Designing a minibinder against the bacterial cell division protein ZapA

This site on ZapA mixes leucines, isoleucines and alanines with charged and polar groups. The chemical problem is to cover an uneven, oily surface without crowding it, while leaving each charge either a partner or access to water.

Target sequence: MSNIEISLRIFGRDLTLACPPKEKENLIKAAKLLNEELDNINDKNNALIIAGLTLANKLLTNNPNSNNVDNIDYSKIIKKIENVLEK

Starting binder, 70 residues: SSSSEDDDEEIEKLSENIPILRALIRAVEKAIEKAEKKGEDGDDIKILKIILAIFIIALAILEEEKKELS

Folding the sequences together gives this model.
Amino acid sequence: MSNIEISLRIFGRDLTLACPPKEKENLIKAAKLLNEELDNINDKNNALIIAGLTLANKLLTNNPNSNNVDNIDYSKIIKKIENVLEK
Amino acid sequence: SSSSEDDDEEIEKLSENIPILRALIRAVEKAIEKAEKKGEDGDDIKILKIILAIFIIALAILEEEKKELS
């Protein structure tokens, strides 16, 4: 089955994405997580990258209550992503 | 047709953050690929796919914002 289009409501925007049907649930879940995280961010210009990095850190550390969002280092997140595969 | 000084600064920030998000997406894609090659099928791959989806959505919004300002 080829890609489908989904519509997401994020940060006051309607976004249409093409995705494989298997990925639809992941995109919907991701949109919900982003919207929740964006409410916590004051820096409008960097909100999306800060929200994305904060969520990645929370998911990789299994720490849903992390509250330190403003200075997350993307190099550190890349390292954590790479380390998921190591025992 | 909007204020050019504010637009220039926002475009510069978007131009900095878009490559960062592309690099993050690439790192997650490689991590998923490695996990699948090892035969891993647990929660780690599910978590990585949610992270990938988060970055893809963020990038799509930033690219749309940059297009609107250009």

The binder meets the target with two helices. Each mutant is built on the current lead, initially the starting design, and is compared with it. All structures and outcomes here come from computation, and none is an experimental measurement.

1. Problem: What happens with A27→G + A58→V, which shrinks one binder alanine and enlarges another? Solution: The mutant scores below the starting design. In helix 1, G27 gives up alanine's contact with target I78. In helix 2, V58 keeps target L48 and adds L34, but hydrogen bonds to target N46 and the L85 backbone disappear elsewhere. Glycine may loosen its helix, or branched valine may shift the fit.

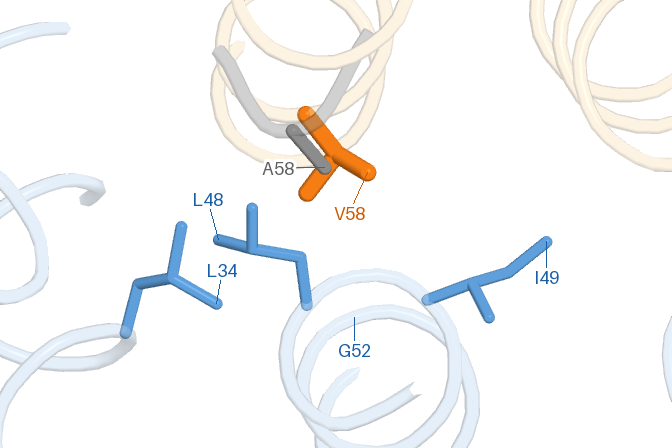
A58→V beside target L34, L48, I49 and G52, with the old side chain gray, the new one orange and target residues blue. Dashes in these pictures mark polar contacts in a single prediction; the text follows the consensus of the predictions, so the two can differ.

2. Problem: How does I57→K + A58→L fare in helix 2? Solution: It scores far below the current lead, and no reliable complex is predicted. Binder I57 normally fills a nonpolar pocket of target L8, I10, L27, A30, A31 and L34. Burying a lysine charge there is probably costly, and leucine at 58 may also crowd target L48.

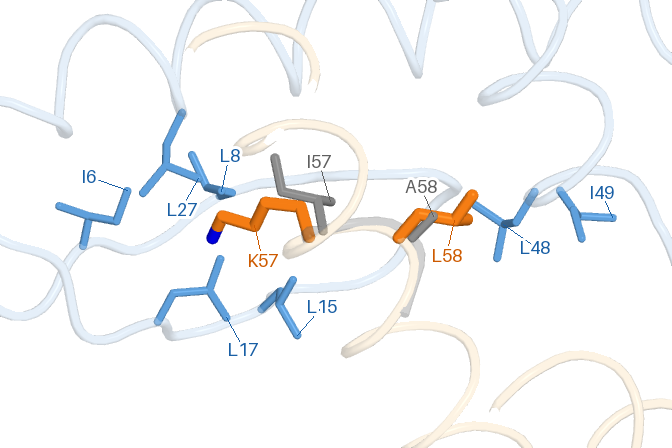
I57→K + A58→L overlaid on the current lead's pose, near target L8, L15, L27 and L48.

3. Problem: What follows from N17→V + K34→R + E64→R? Solution: The mutant scores far below the current lead, with its placement uncertain. Valine cannot reproduce the side-chain hydrogen bond from binder N17 to target N46, and arginine at 64 puts a positive charge where glutamate pairs with target R13. Either could hurt, whereas K34→R, beside target L85, preserves its charge.

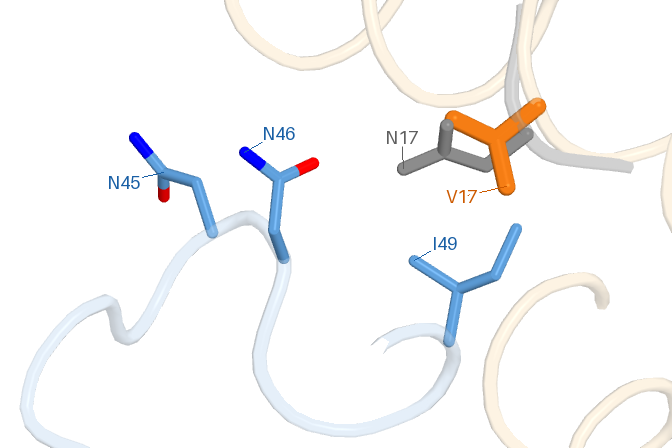
N17→V overlaid on the current lead's pose, near target N45, N46 and I49.

4. Problem: What do two glutamines, I54→Q + E65→Q, do to helix 2? Solution: They score far below the current lead and yield no dependable binding arrangement. Binder I54 lies against target A30, L34 and L55, a surface that offers an amide little compensation for leaving water. Neutralizing binder E65 also rules out its salt bridge with target R13.

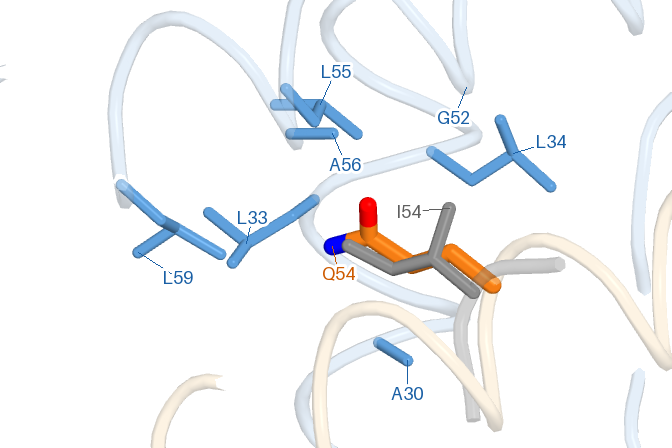
I54→Q among target A30, L33, L34 and L55.

5. Problem: How does A53→Y + E65→M compare? Solution: This mutant scores above the starting design and becomes the current lead. Y53 keeps alanine's contacts with target N26 and L27 and extends to E23, while binder K46 and K49 gain salt bridges to target E25 and E23. M65 surrenders the salt bridge to target R13 and only grazes that region. The broader contact around the tyrosine plausibly helps, though the two substitutions are not separated.

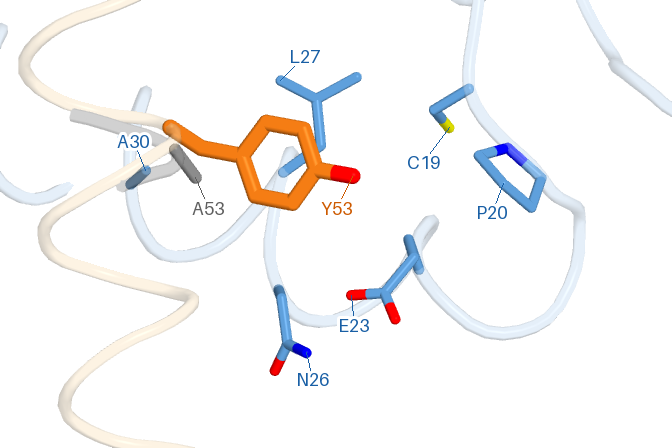
A53→Y near target E23, N26 and L27.

6. Problem: What comes of replacing two glutamates through E10→M + E64→Q? Solution: The pair scores above the current lead, and both substitutions are carried forward. In helix 1, M10 rests against target N45, which glutamate hardly reaches. Q64 trades a salt bridge with target R13 for a hydrogen bond to the D14 backbone, and binder I61 gains contact with target R13 and L15. A neutral amide may suit this strand, which carries both kinds of charge.

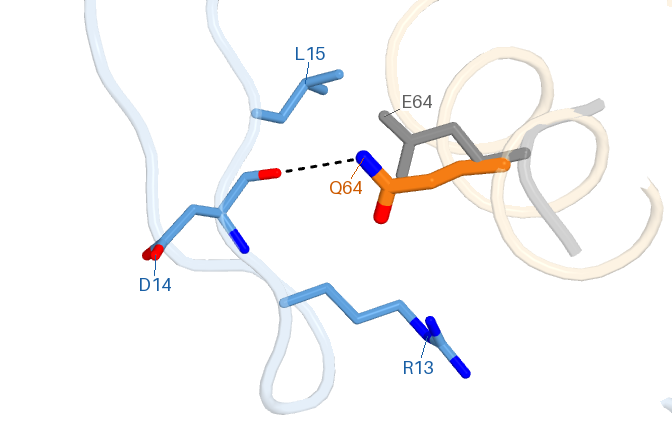
E64→Q beside target R13, D14 and L15.

7. Problem: What is the effect of F55→V + M65→L, both nonpolar exchanges? Solution: The mutant scores far below the current lead. Binder F55 covers target G52 and A56, while the shorter valine makes no lasting contact. L65 touches target R13 but misses F11, which methionine reaches in the current lead. Lost reach at either position could explain the drop.

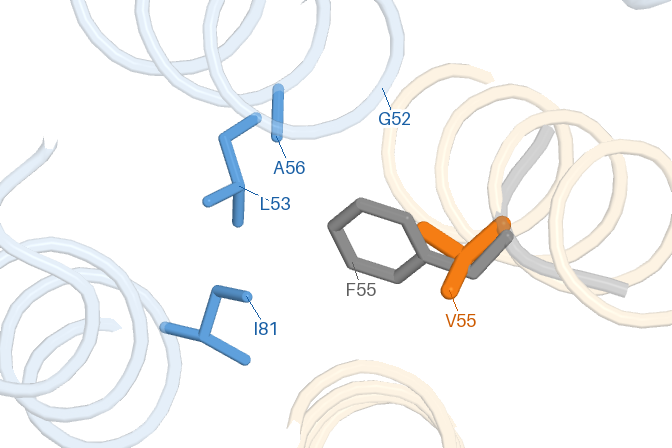
F55→V facing target G52, L53 and A56.

8. Problem: Where does I20→V + L21→W + I54→F land? Solution: Far below the current lead, although both rings add contacts. V20 still meets target Y74, W21 adds target G52, and F54 adds target L33 and L59. Meanwhile binder K13, N17 and L24 lose their interactions with target N45, N46 and L53, suggesting that the extra bulk displaces helix 1.

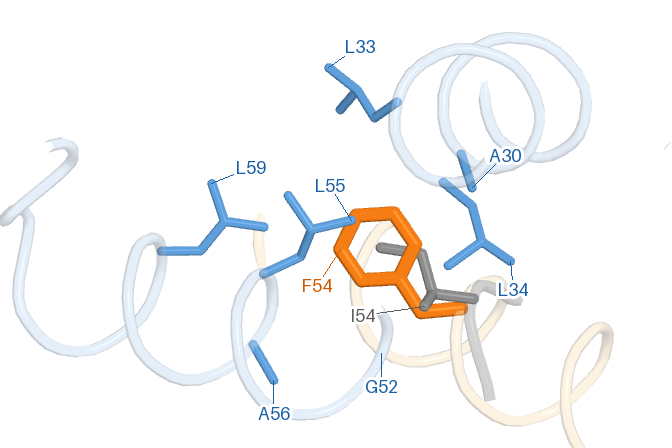
I54→F among target A30, L33, L55 and L59.

9. Problem: How does the interface respond to A27→Y + I54→H + F55→W? Solution: The mutant scores far below the current lead, and the prediction cannot place it with confidence. Larger rings replace binder A27, next to target I78, and binder F55, over target G52 and A56. Histidine brings polarity to target A30 and L55. Crowding and polar burial are both plausible causes.

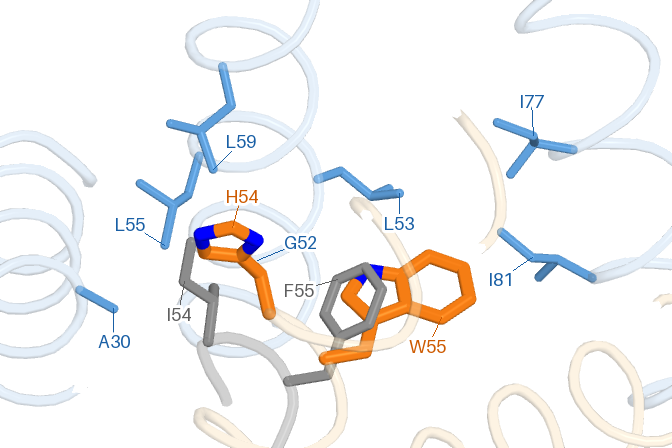
F55→W + I54→H near target A30, G52, L53 and L55.

10. Problem: What changes with L21→I + E68→Q? Solution: The mutant scores about level with the current lead, which stays. Isoleucine meets target I49 just as leucine does, and Q68 turns the salt bridge with target R13 into a hydrogen bond. Both partners remain engaged, so a charge at binder position 68 seems dispensable.

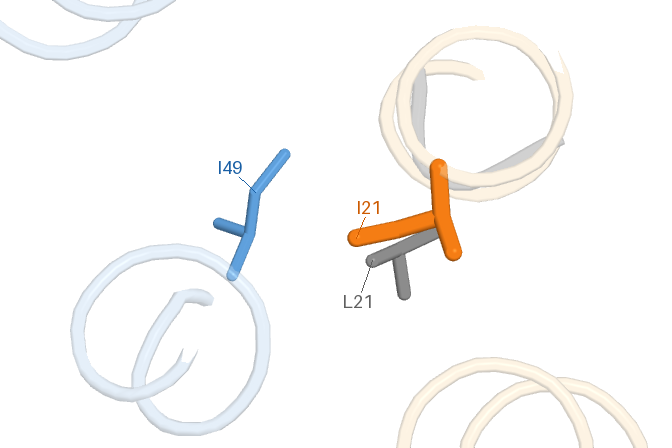
L21→I beside target I49.

11. Problem: How does E40→Q + F55→L + I57→T perform? Solution: It scores below the current lead. Loop residue 40 only brushes target L85 in either form. L55 keeps target G52 but loses A56, and T57 loses target L8, L27, A30 and A31 while picking up L17. A small, partly polar threonine probably underfills the pocket, and leucine covers less than the ring it replaces.

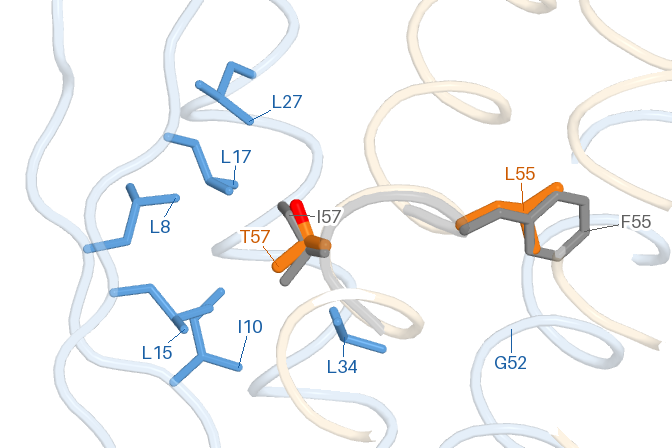
I57→T + F55→L near target I10, L17, L34 and G52.

12. Problem: What do the aromatic substitutions I32→Y + I57→F bring? Solution: The score is essentially unchanged, and neither is adopted. Binder position 32 has no persistent target contact before or after. F57 retains most of isoleucine's neighbors, exchanging target L34 for L15 and L17. The pocket appears to accommodate a phenyl ring without rewarding it.

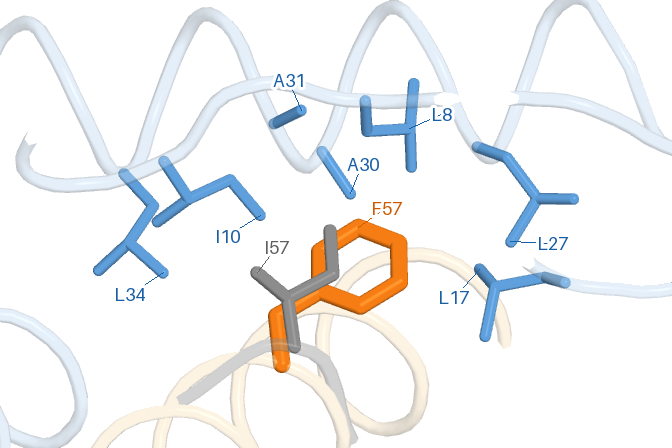
I57→F among target L8, I10, L17, L27 and A31.

13. Problem: What happens with Y53→L + M65→E? Solution: The mutant scores below the current lead. L53 holds target N26 and L27 but no longer reaches E23. E65 restores the salt bridge with target R13 at the expense of contact with F11, and several helix 1 contacts also disappear. Regaining that charge pair apparently does not make up for the lost packing.

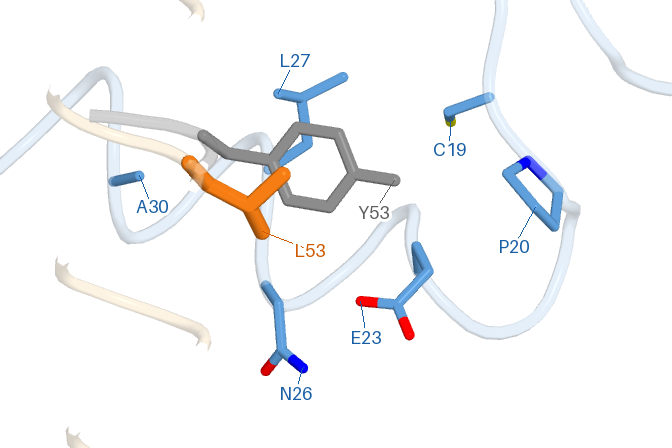
Y53→L near target E23, N26 and L27.

14. Problem: How does K38→L + K46→E + I50→M measure up? Solution: It scores about the same as the current lead and is set aside. L38 loses lysine's hydrogen bond to the target L85 backbone, E46 loses a faint contact with target E25 and N26, and binder K49 parts from target E23. M50 keeps target N26, K29 and A30 while adding L33 and L59, perhaps offsetting the polar losses.

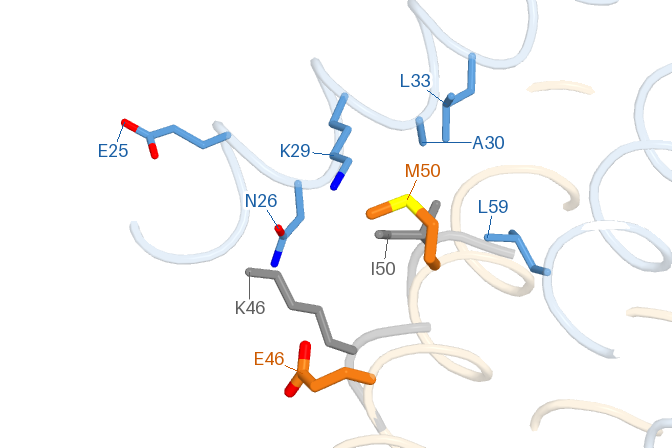
I50→M + K46→E near target E25, K29, L33 and L59.

15. Problem: What results from L48→Y + L62→T + E68→D in helix 2? Solution: The mutant scores above the current lead and replaces it, carrying all three forward. Binder Y48 settles against target L60, which leucine only skims. T62 largely withdraws from target L48, and the shorter D68 preserves the salt bridge with target R13. The tyrosine contact is a reasonable explanation, but its contribution is not isolated.

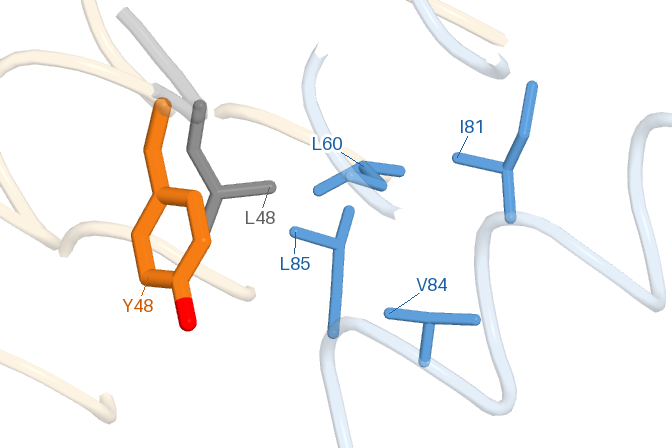
L48→Y near target L60, I81, V84 and L85.

16. Problem: What does G42→D + F55→Y + A60→S do? Solution: It roughly ties with the current lead, so nothing is carried forward. Binder position 42 stays clear of the target, and S60 touches target L15 as alanine does. Y55 remains over target G52 and hydrogen bonds to its backbone, but loses target L53 and A56. The new bond may balance the reduced packing.

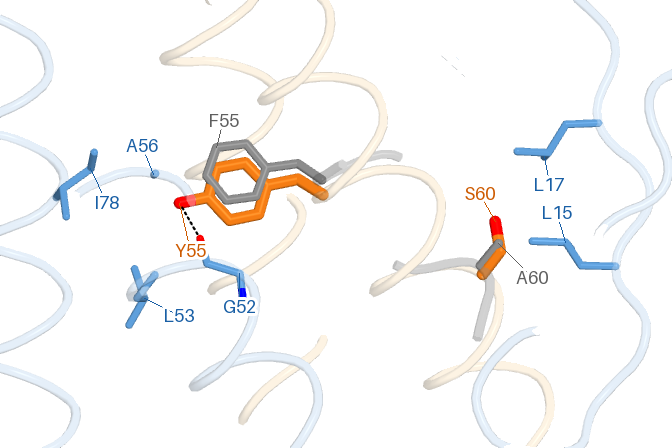
F55→Y + A60→S near target L15, G52, L53 and A56.

17. Problem: How does I50→L + I57→W fare? Solution: The mutant scores below the current lead. L50 trades target N26 for L33 and L59. W57 reaches target L15 and L17 and hydrogen bonds to the L27 backbone, yet binder A60, I61 and Q64 lose interactions with target L15, R13 and D14, respectively. Since the pocket tolerates phenylalanine, tryptophan may be just large enough to disturb the fit along the strand.

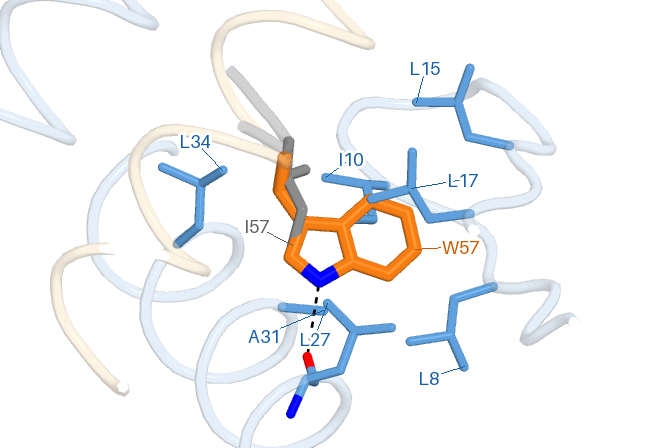
I57→W among target L8, I10, L15, L17 and L27.

18. Problem: What is the outcome of E9→M + A58→G + M65→R? Solution: It scores far below the current lead. M9 loses an already marginal contact with target N45, and G58 retains little of alanine's contact with target L48. R65 hydrogen bonds to the target K44 backbone but sits close to the like-charged target R13. Repulsion and a glycine-weakened helix are both likely contributors.

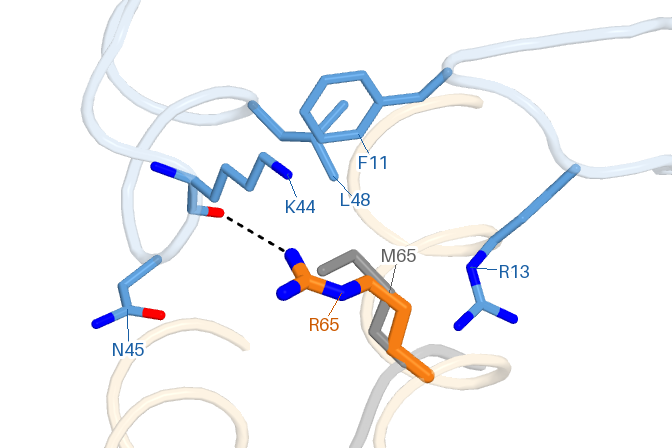
M65→R near target F11, R13 and K44.

19. Problem: What does N17→Q + L21→F do in helix 1? Solution: The mutant scores on a par with the current lead and is not adopted. Q17 keeps the hydrogen bond to target N46 and adds one to the N45 backbone. F21 touches target L48 as well as I49, although binder I20 loses target I49. Added contacts do not necessarily improve the prediction.

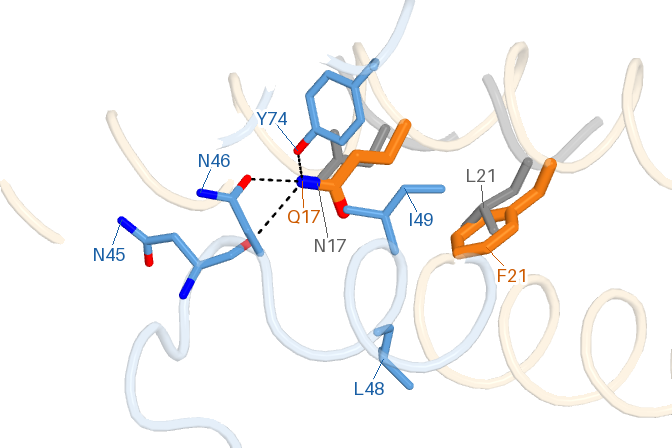
N17→Q + L21→F near target N45, N46, L48 and I49.

The best design overall is mutant 15, carrying E10→M + L48→Y + A53→Y + L62→T + E64→Q + E65→M + E68→D. It scores far above the starting design, and its interface is predicted with confidence.

Final sequence: SSSSEDDDEMIEKLSENIPILRALIRAVEKAIEKAEKKGEDGDDIKIYKIILYIFIIALAITEQMKKDLS

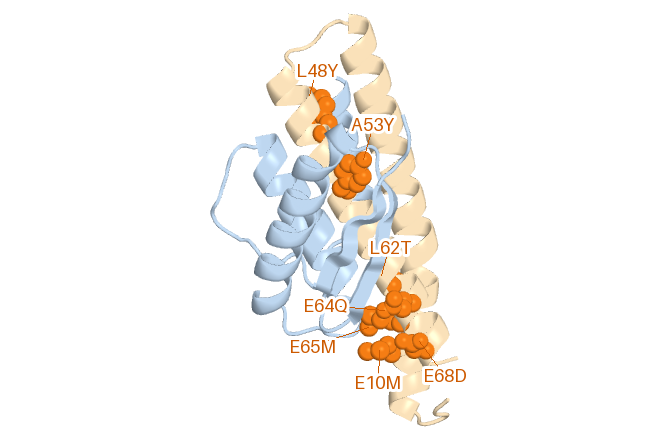
The final complex, with the target pale blue, the binder pale orange and side chains that differ from the start shown as orange spheres.

For this target, the predictions favor a closely fitted nonpolar face on binder helix 2, with the caveat that every mutant combines substitutions. Position 57 suits isoleucine or phenylalanine in the pocket around target L8, I10 and L27. Position 54 does best with isoleucine against target A30 and L55, position 55 with phenylalanine or tyrosine over target G52, and position 58 with alanine beside target L48. Binder I51 and I61, never varied, extend this face to target A56, L59 and L60 and to target I10 and L15.

Around that core, the favored designs place tyrosine at binder 53 near target E23 and at binder 48 against target L60. Near target R13 they use glutamine at 64, methionine at 65, and an acid or amide at 68. Helix 1 pairs an amide at 17 with target N46, a moderately sized hydrophobe at 21 with target I49, and methionine at 10 with target N45. The predictions argue against polar or charged side chains at binder 54 and 57, smaller ones at 55, tryptophan at 21, 55 or 57, glycine at 27 or 58, and positive charges facing target R13.